A minibinder for a bacterial GIY-YIG domain-containing protein

The starting design was a helical minibinder of 77 residues, modelled against a bacterial GIY-YIG domain-containing protein. Every structure and every effect on binding described here came from computational prediction, and none was measured.

Target sequence: MSEWFVYLIRATDQSIYTGITTDVERRFNEHLNGRAGAKYFRGRRPEDVVFVEGGHDRSSASIREAQIKKLSRKHKLDLINA

Starting binder: MLSREAAARAAERIAAEPGAERWRVFFAFDRENFTPEERRALWRRIGRHGRVTERVMARALRRRVRVVLGEEEEEEE

Predicted structure:
């Protein structure tokens, strides 16, 4: 089974994007360079990967992603800085 | 084909690049020199602590440079 990662990207407008992937480097490049990336990045660009959490399978990563997406920006920043 | 010296110079330039360009250069270096499994192992290690900072990235890059130069072995899972 492939390991899944939960990751957060800070964008050029300082917003925080949440996603999951099996390959952080490939996914960042997709967001940066093209149509394969999330629609979130059509009007803004990814700047930095600011948080990565391993140790997931697809199911647990999906659950964690949903939990983080419900957080306010302040609480996302608290997570990033913990 | 990159020599060891060329790899080290590329790594030094990564440290100087701001923002998304820095990530692009780092990921190109990593893809050229490491397998998907080795890339996952790196991010598993980074992901143990959650937060990704400039210091974390700089350390990861320096380690990758040392591995490419034969001065350090890749960590195993």
């Amino acid at each position: 089974m492939s390991e899944w990662f939960v990751y957060l990207i800070r964008a050029t407008d300082q917003s925080i994007y949440t996603g999951i992937t099996t390959d952080v480097e490939r996914r960042f490049n997709e967001h940066l360079n093209g149509r394969a990336g999330a629609k979130y990045f059509r009007g803004r660009r990814p700047e930095d990967v600011v948080f990565v959490e391993g140790g997931h399978d697809r199911s647990s990563a999906s659950i964690r992603e949903a939990q983080i997406k419900k957080l306010s920006r302040k609480h996302k920043l608290d997570l990033i800085n913990a | 084909m990159l020599s060891r010296e060329a790899a080290a110079r590329a790594a030094e330039r990564i440290a100087a690049e701001p923002g998304a360009e820095r990530w692009r250069v780092f990921f190109a270096f990593d893809r050229e020199n490491f397998t998907p499994e080795e890339r996952r192992a790196l991010w598993r290690r980074i992901g143990r602590h959650g937060r990704v900072t400039e210091r974390v990235m700089a350390r990861a890059l320096r380690r990758r440079v040392r591995v490419v130069l034969g001065e350090e072995e890749e960590e195993e899972e």

The binder lay across a helix and neighbouring strands of the target. From its second helix, Trp23, Arg24 and Phe27 covered the surface around target Phe28 and Leu32, while binder Asp30 sat near the like-charged target Glu25. From its third helix, Trp43 reached among target Phe5, Val24, Glu25, Val49 and Val52, and binder Arg39 and Arg44 formed salt bridges with target Asp23 and Glu3, respectively. In the following loop, binder Gly50 and Val52 made backbone hydrogen bonds with target Val52 and Val50. This served as the initial working design, and all substitutions were made in the binder.

The first variant combined Trp23Leu and Phe27Leu. The tryptophan had rested on target Phe28, Asp48 and Val49, with a hydrogen bond to Asp48, and the phenylalanine on target Glu25 and Phe28. Predicted affinity was lower. Leu27 kept the same neighbours, but Leu23 lost both the hydrogen bond and the contact with target Val49. Shrinking both side chains may have left this patch too thinly covered.

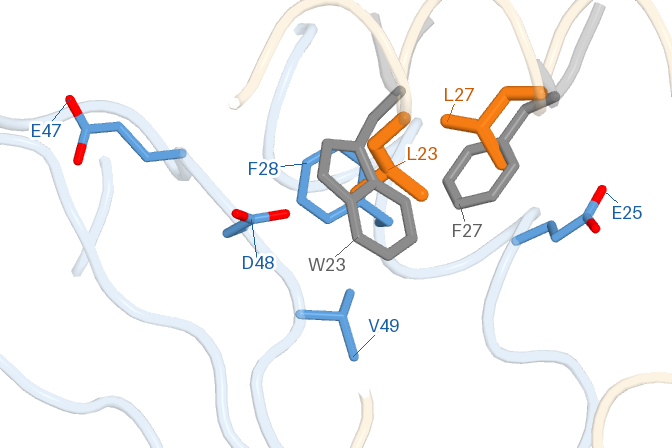
Trp23Leu and Phe27Leu near target Glu25, Phe28, Asp48 and Val49, with old side chains gray, new ones orange and target residues blue. The close-ups each come from a single predicted structure, whose polar contacts are dashed; only those that persist from model to model count as bonds in the text.

Trp43Tyr changed the third-helix residue that lay against target Phe5 and the cluster of valines while donating a hydrogen bond to target Glu25. The variant scored far below the working design and had no reliably predicted binding mode. Tyrosine is also an aromatic donor, but its smaller ring and differently placed polar group probably could not reproduce the fit of the indole.

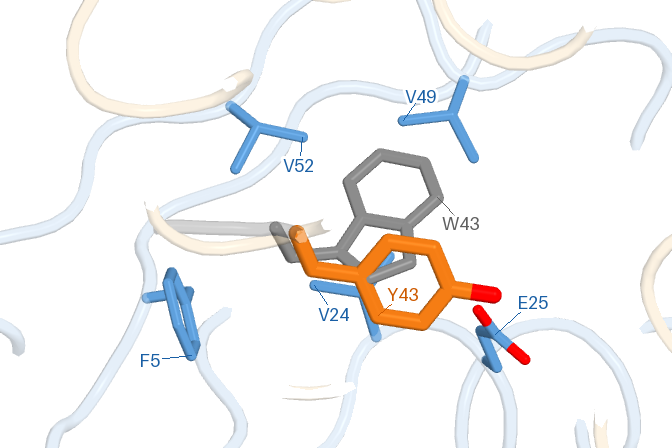
Trp43Tyr, overlaid on the earlier pose, among target Phe5, Val24, Glu25, Val49 and Val52.

Gly19Tyr was paired with Arg44Trp. The loop glycine had only grazed target Glu47, whereas the arginine touched target Phe5 and paired with Glu3. Together they were predicted to diminish binding greatly, and the binder's placement became uncertain. Either the loss of a charge pair or new bulk in the loop could have been responsible.

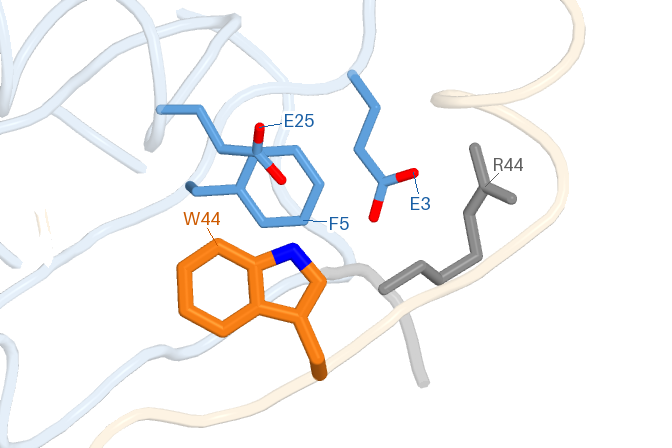
Arg44Trp, superimposed on the earlier pose, near target Glu3 and Phe5.

Trp23Leu was next tried with Asp30Ser, replacing the ring on target Phe28, Asp48 and Val49 and the carboxylate beside target Glu25. This variant scored far above the starting binder and became the working design. Leu23 kept the tryptophan's neighbours without its hydrogen bond, and Ser30 formed a hydrogen bond to target Glu25. Binder Arg24 lost contact with target Leu32, and binder Arg39 with target Asp23 and Glu25. Exchanging charge repulsion for a hydrogen bond plausibly explained the gain, although neither substitution was tested alone.

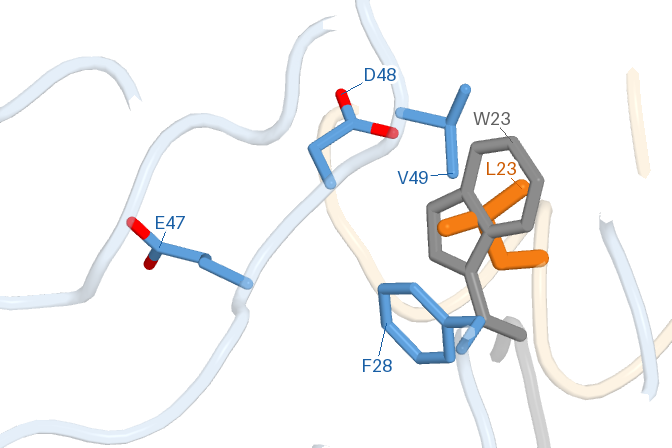
Trp23Leu beside target Phe28, Glu47, Asp48 and Val49.

Ala20Arg lengthened a small second-helix side chain that sat against target Glu47. Predicted affinity was much lower. Despite the opposite charge nearby, the arginine found no lasting partner on the target, which suggested that the site suited a short side chain better than a long, charged one.

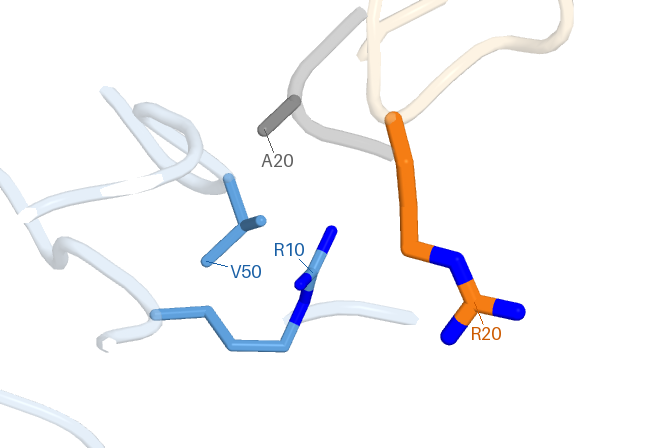
Ala20Arg, with the old binder overlaid on the new pose, and target Arg10 and Val50.

Another variant joined Phe27Leu to Gly47Ala. The phenylalanine had contacted target Glu25 and Phe28, and the glycine, in the third helix, had just brushed target Val52, Glu53 and Gly54. The pair was superior by the score, and both were carried forward. Leu27 retained the ring's partners, while Ala47 settled against target Phe5, Val52 and Glu53. Binder Arg39 regained target Glu25, and binder Trp43 lost target Phe5. The added methyl group may have filled a gap and steadied the helix, but its own contribution was not isolated.

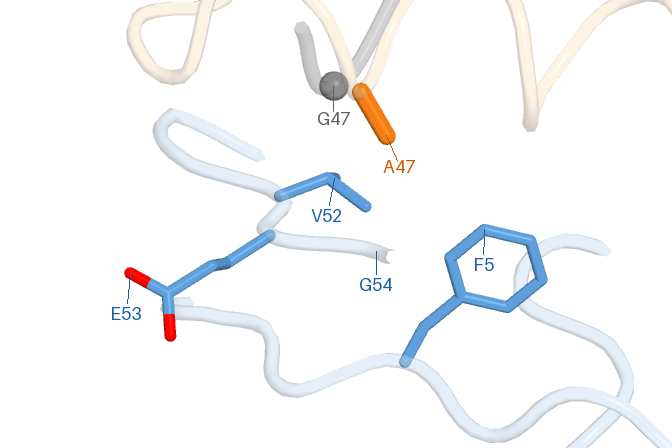
Gly47Ala facing target Phe5, Val52, Glu53 and Gly54.

Leu23Phe put an aromatic ring where leucine had met target Phe28, Asp48 and Val49. It was predicted to boost binding and entered the working design. Phe23 touched the same residues, while binder Arg24 gained contact with target Leu32 and a hydrogen bond to the backbone of target Pro46. Binder Arg22 gave up a salt bridge to target Asp48 and a hydrogen bond to the backbone of target Val49. The broader, flat side chain probably fitted better against target Phe28, though the rearranged arginines may also have mattered.

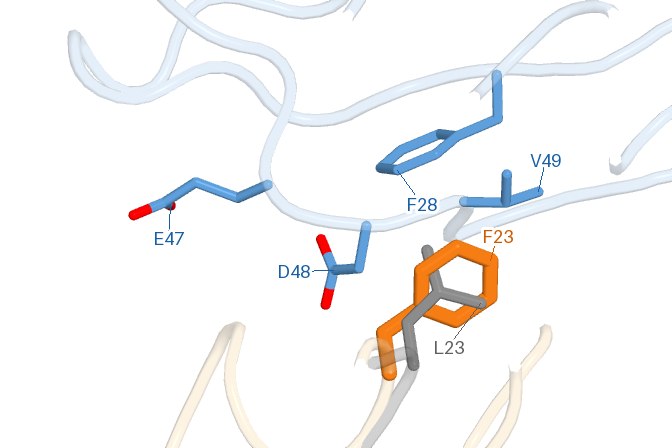
Leu23Phe beside target Phe28, Glu47, Asp48 and Val49.

Leu27Phe restored the original residue at the position touching target Glu25 and Phe28. The result was inferior by the score, so leucine stayed. Phe27 had the same partners, but binder Arg24 lost target Leu32 and Pro46, and binder Arg39 lost target Glu25. A new backbone hydrogen bond from binder Ala20 to target Glu47 and the return of binder Arg22's salt bridge apparently did not compensate. The larger ring seemed to disturb the seating of its neighbours.

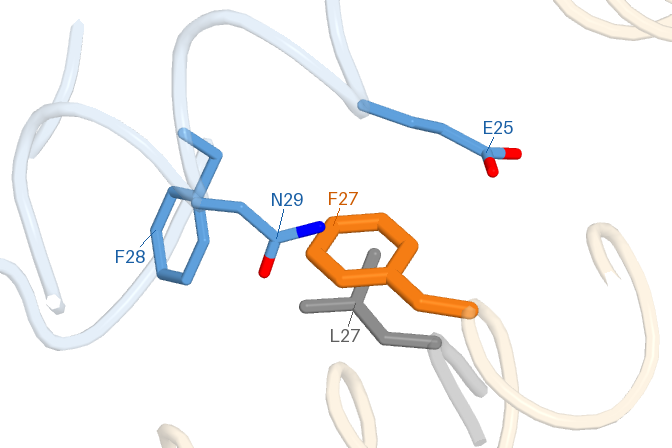
Leu27Phe near target Glu25, Phe28 and Asn29.

Arg24Leu removed a side chain that lay along target Phe28 and Leu32 and hydrogen-bonded to the backbone of target Pro46 and Glu47. The variant scored far below the working design. Leu24 kept only target Phe28, and the binder shifted. Its loop gained contacts with target Phe51, Glu53 and Gly54, while its Trp43 lost target Val49 and its Ala47 lost target Val52 and Glu53. The arginine had probably acted as a tether, which leucine had neither the reach nor the donors to replace.

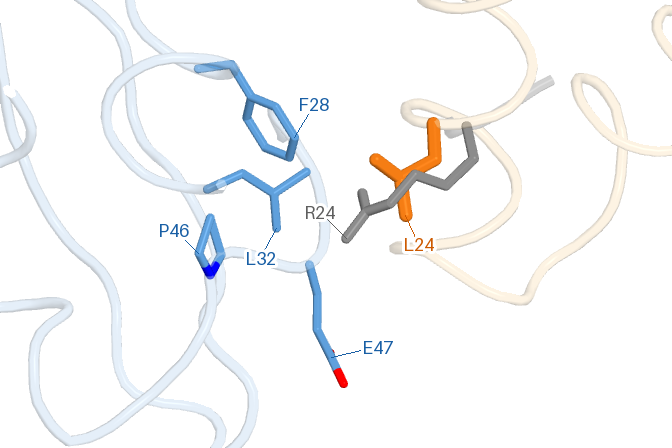
Arg24Leu with target Phe28, Leu32, Pro46 and Glu47.

Trp43Phe and Arg44Gln altered adjacent residues, one bound to target Glu25 and the valine cluster, the other paired with target Glu3. Predicted affinity was far lower, and no dependable arrangement of the complex emerged. The indole hydrogen bond and the positive charge had been removed together, so their effects could not be separated here.

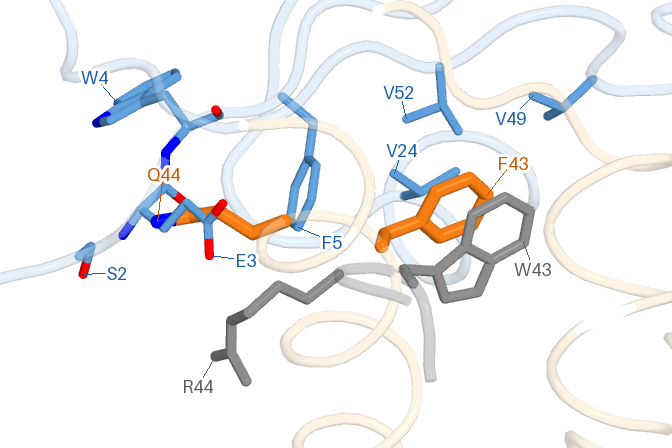
Trp43Phe and Arg44Gln, overlaid on the earlier pose, near target Glu3, Phe5, Val24, Val49 and Val52.

Arg24Leu was then combined with Arg39Thr. The former arginine had linked target Phe28 and Leu32 with the backbone around Pro46, and the latter had leaned on target Glu25. This variant scored below the working design. Thr39 still touched target Glu25, but Leu24 only skimmed target Phe28 and Leu32, again pointing to the missing tether. The contacts did not reveal why the penalty was milder than with Arg24Leu alone.

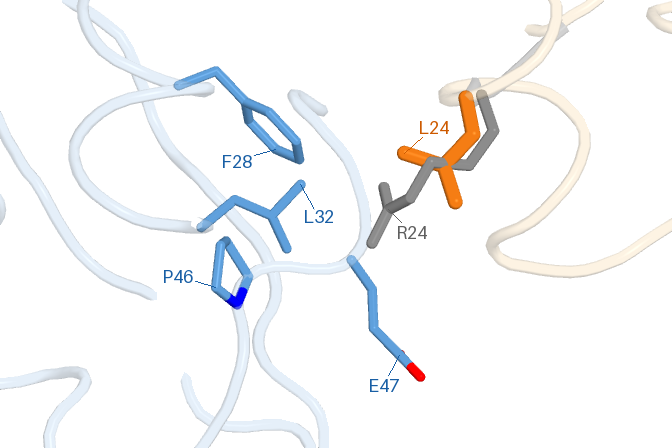
Arg24Leu near target Phe28, Leu32, Pro46 and Glu47.

Arg40Tyr replaced a third-helix residue that now made only glancing contact with target Phe5. It was predicted to diminish binding sharply, leaving the binder without a well-defined position. So slight an original contact did not explain so large an effect.

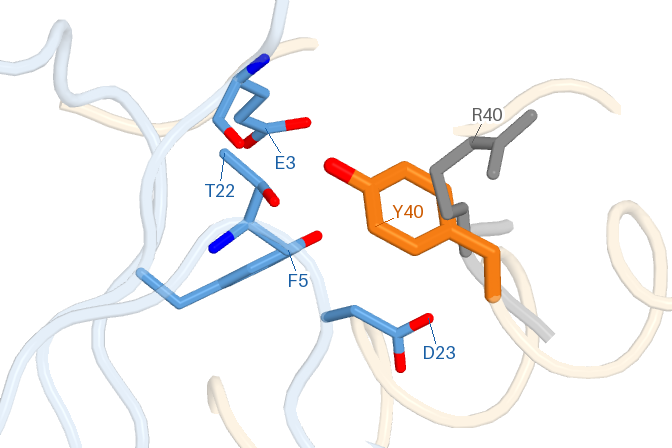
Arg40Tyr, superimposed on the earlier pose, with target Glu3, Phe5, Thr22 and Asp23.

Trp43Phe was also made alone, at the site bounded by target Val24, Glu25, Val49 and Val52. The variant was far inferior by the score and could not be placed reliably, even with binder Arg44 intact. Phenylalanine offers less surface than tryptophan and no side-chain donor for target Glu25, so aromatic character alone appeared insufficient.

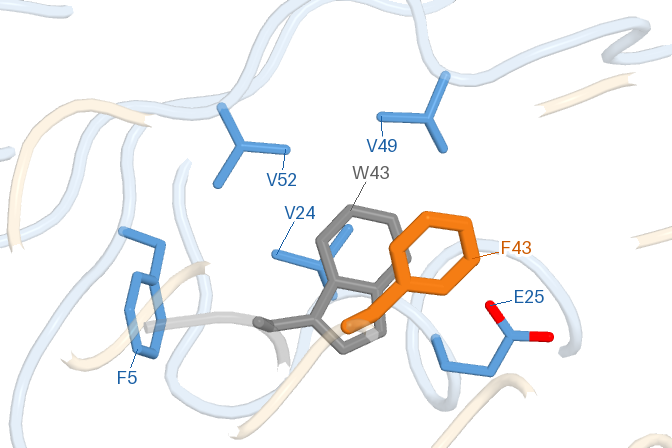
Trp43Phe among target Phe5, Val24, Glu25, Val49 and Val52.

Val52Gln changed the binder loop residue that rested on target Val49, Val50 and Phe51 and shared a backbone hydrogen bond with Val50. Predicted affinity was much lower, and the modelled pose was uncertain. Glutamine could in principle make the same backbone bond, so the likelier loss was valine's compact nonpolar surface and its preference for an extended backbone.

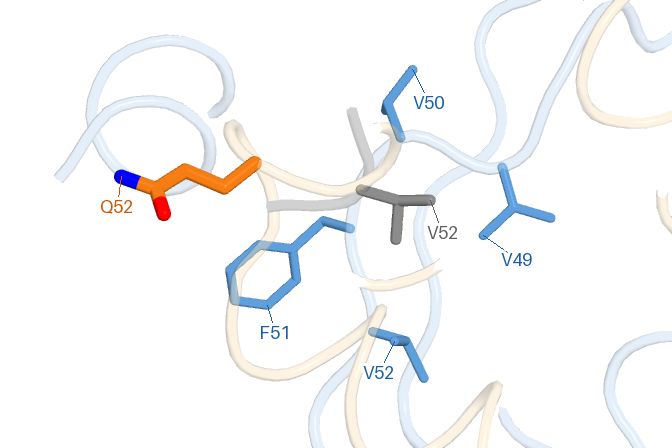
Binder Val52Gln, overlaid on the earlier pose, along target Val49, Val50, Phe51 and Val52.

Phe23His came with Val52Ala. The phenylalanine had covered target Phe28, Asp48 and Val49, and the valine the target strand from Val49 to Phe51. The combination scored far below the working design, with no trustworthy geometry to inspect. A more polar ring and a shorter side chain would each reduce nonpolar contact, and either might have caused the decline.

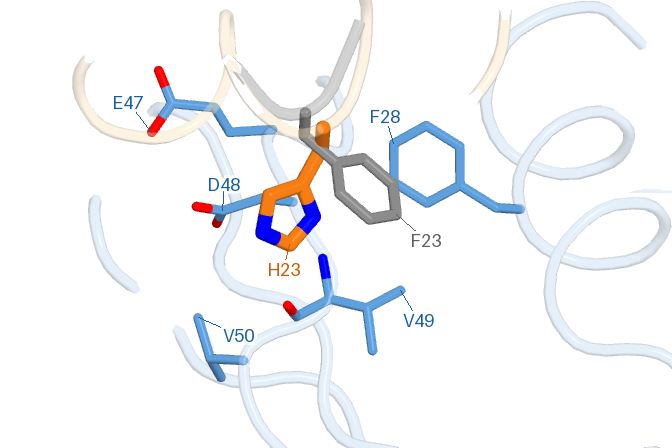
Phe23His, superimposed on the earlier pose, near target Phe28, Asp48 and Val49.

Ala20Val and Trp43His modified the alanine against target Glu47 and the tryptophan against target Glu25 and the valines. They were predicted to diminish binding severely, and the complex lacked a convincing pose. Histidine can donate a hydrogen bond but covers much less surface than tryptophan. That reading agreed with the other replacements of binder Trp43, although the branched valine might also have strained its helix.

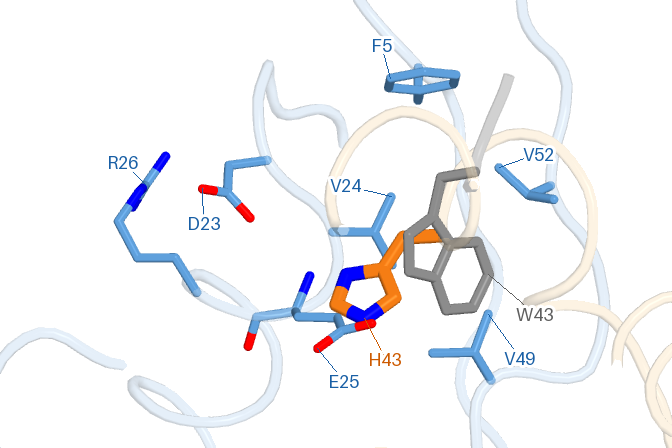
Trp43His, overlaid on the earlier pose, among target Phe5, Val24, Glu25, Val49 and Val52.

Phe23Tyr was coupled with Arg51Gln. The ring had lain on target Phe28, Asp48 and Val49, while the loop arginine touched target Ile80 and hydrogen-bonded to Asn81. By the score this variant was greatly inferior, and its orientation was unresolved. An added hydroxyl may have been hard to accommodate, or the shorter glutamine may have failed to reach the target's terminal helix.

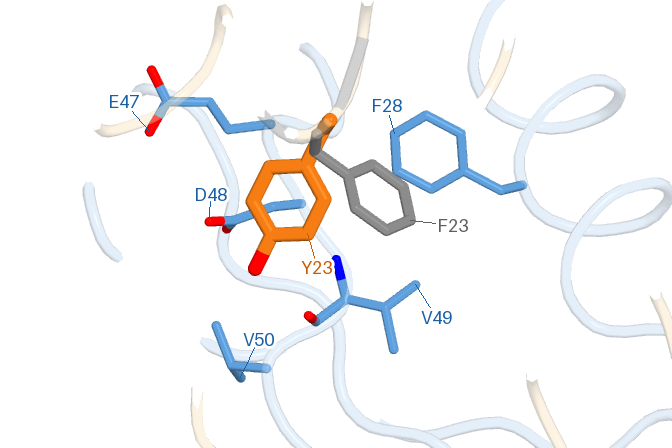
Phe23Tyr, superimposed on the earlier pose, beside target Phe28, Asp48 and Val49.

Arg44Tyr exchanged the salt-bridge partner of target Glu3 for a neutral ring. Predicted affinity was far lower, and no clear binding mode remained. This single substitution supported the inference that the charge pair mattered, consistent with the double variants that had put tryptophan or glutamine here.

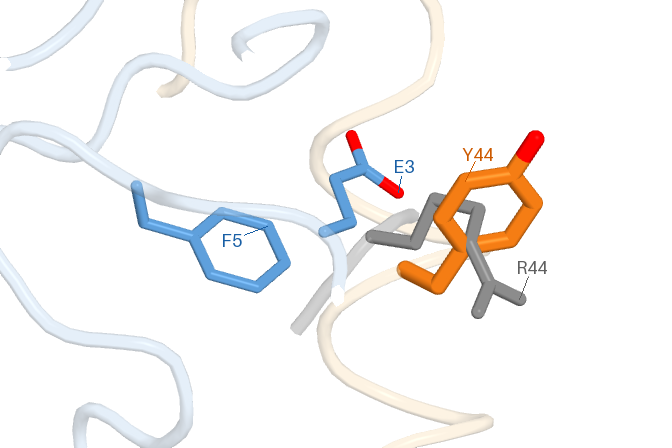
Arg44Tyr next to target Glu3 and Phe5.

Leu27Gln introduced an amide where leucine had contacted target Glu25 and Phe28. It scored far below the working design. Gln27 made no persistent contact and the binder moved, gaining a salt bridge from its Arg39 to target Glu25. Meanwhile, binder Arg24, Arg51 and Val52 lost their respective links to target Pro46, Asn81 and Val49. A nonpolar side chain here probably helped hold the wider interface in register.

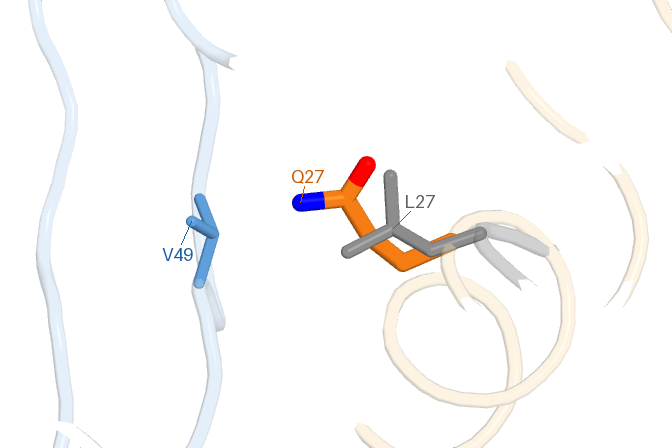
Leu27Gln, with the old binder overlaid on the new pose, and target Val49.

The best design overall carried Trp23Phe, Phe27Leu, Asp30Ser and Gly47Ala relative to the start. Its predicted affinity was far higher than that of the starting binder, and its interface was modelled with confidence.

Final binder: MLSREAAARAAERIAAEPGAERFRVFLAFSRENFTPEERRALWRRIARHGRVTERVMARALRRRVRVVLGEEEEEEE

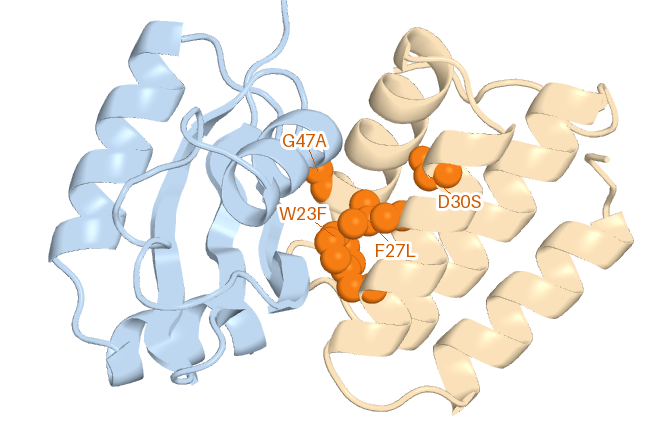
The final complex, with the target pale blue, the binder pale orange and side chains that differ from the start as orange spheres.

The predictions favored a binder that covered the target's Phe28 and nearby valines with closely fitted nonpolar side chains. On the binder, this meant tryptophan at position 43, where it also hydrogen-bonded to target Glu25, phenylalanine at 23, leucine at 27, and valine at 52 in a loop paired with the target's backbone. Around this core they favored binder Arg24, reaching the backbone of target Pro46 and Glu47, and binder Arg44, opposite target Glu3. Binder Arg40 was preferred to tyrosine for reasons that remained unclear. Small residues suited the close approaches, with alanine at binder positions 20 and 47 and serine at 30, although the evidence for the latter two came from paired substitutions. The predictions argued against smaller rings at 43, a polar or bulkier residue at 27, a polar one at 52, a long one at 20, removal of the anchoring arginines and, probably, a negative charge beside target Glu25.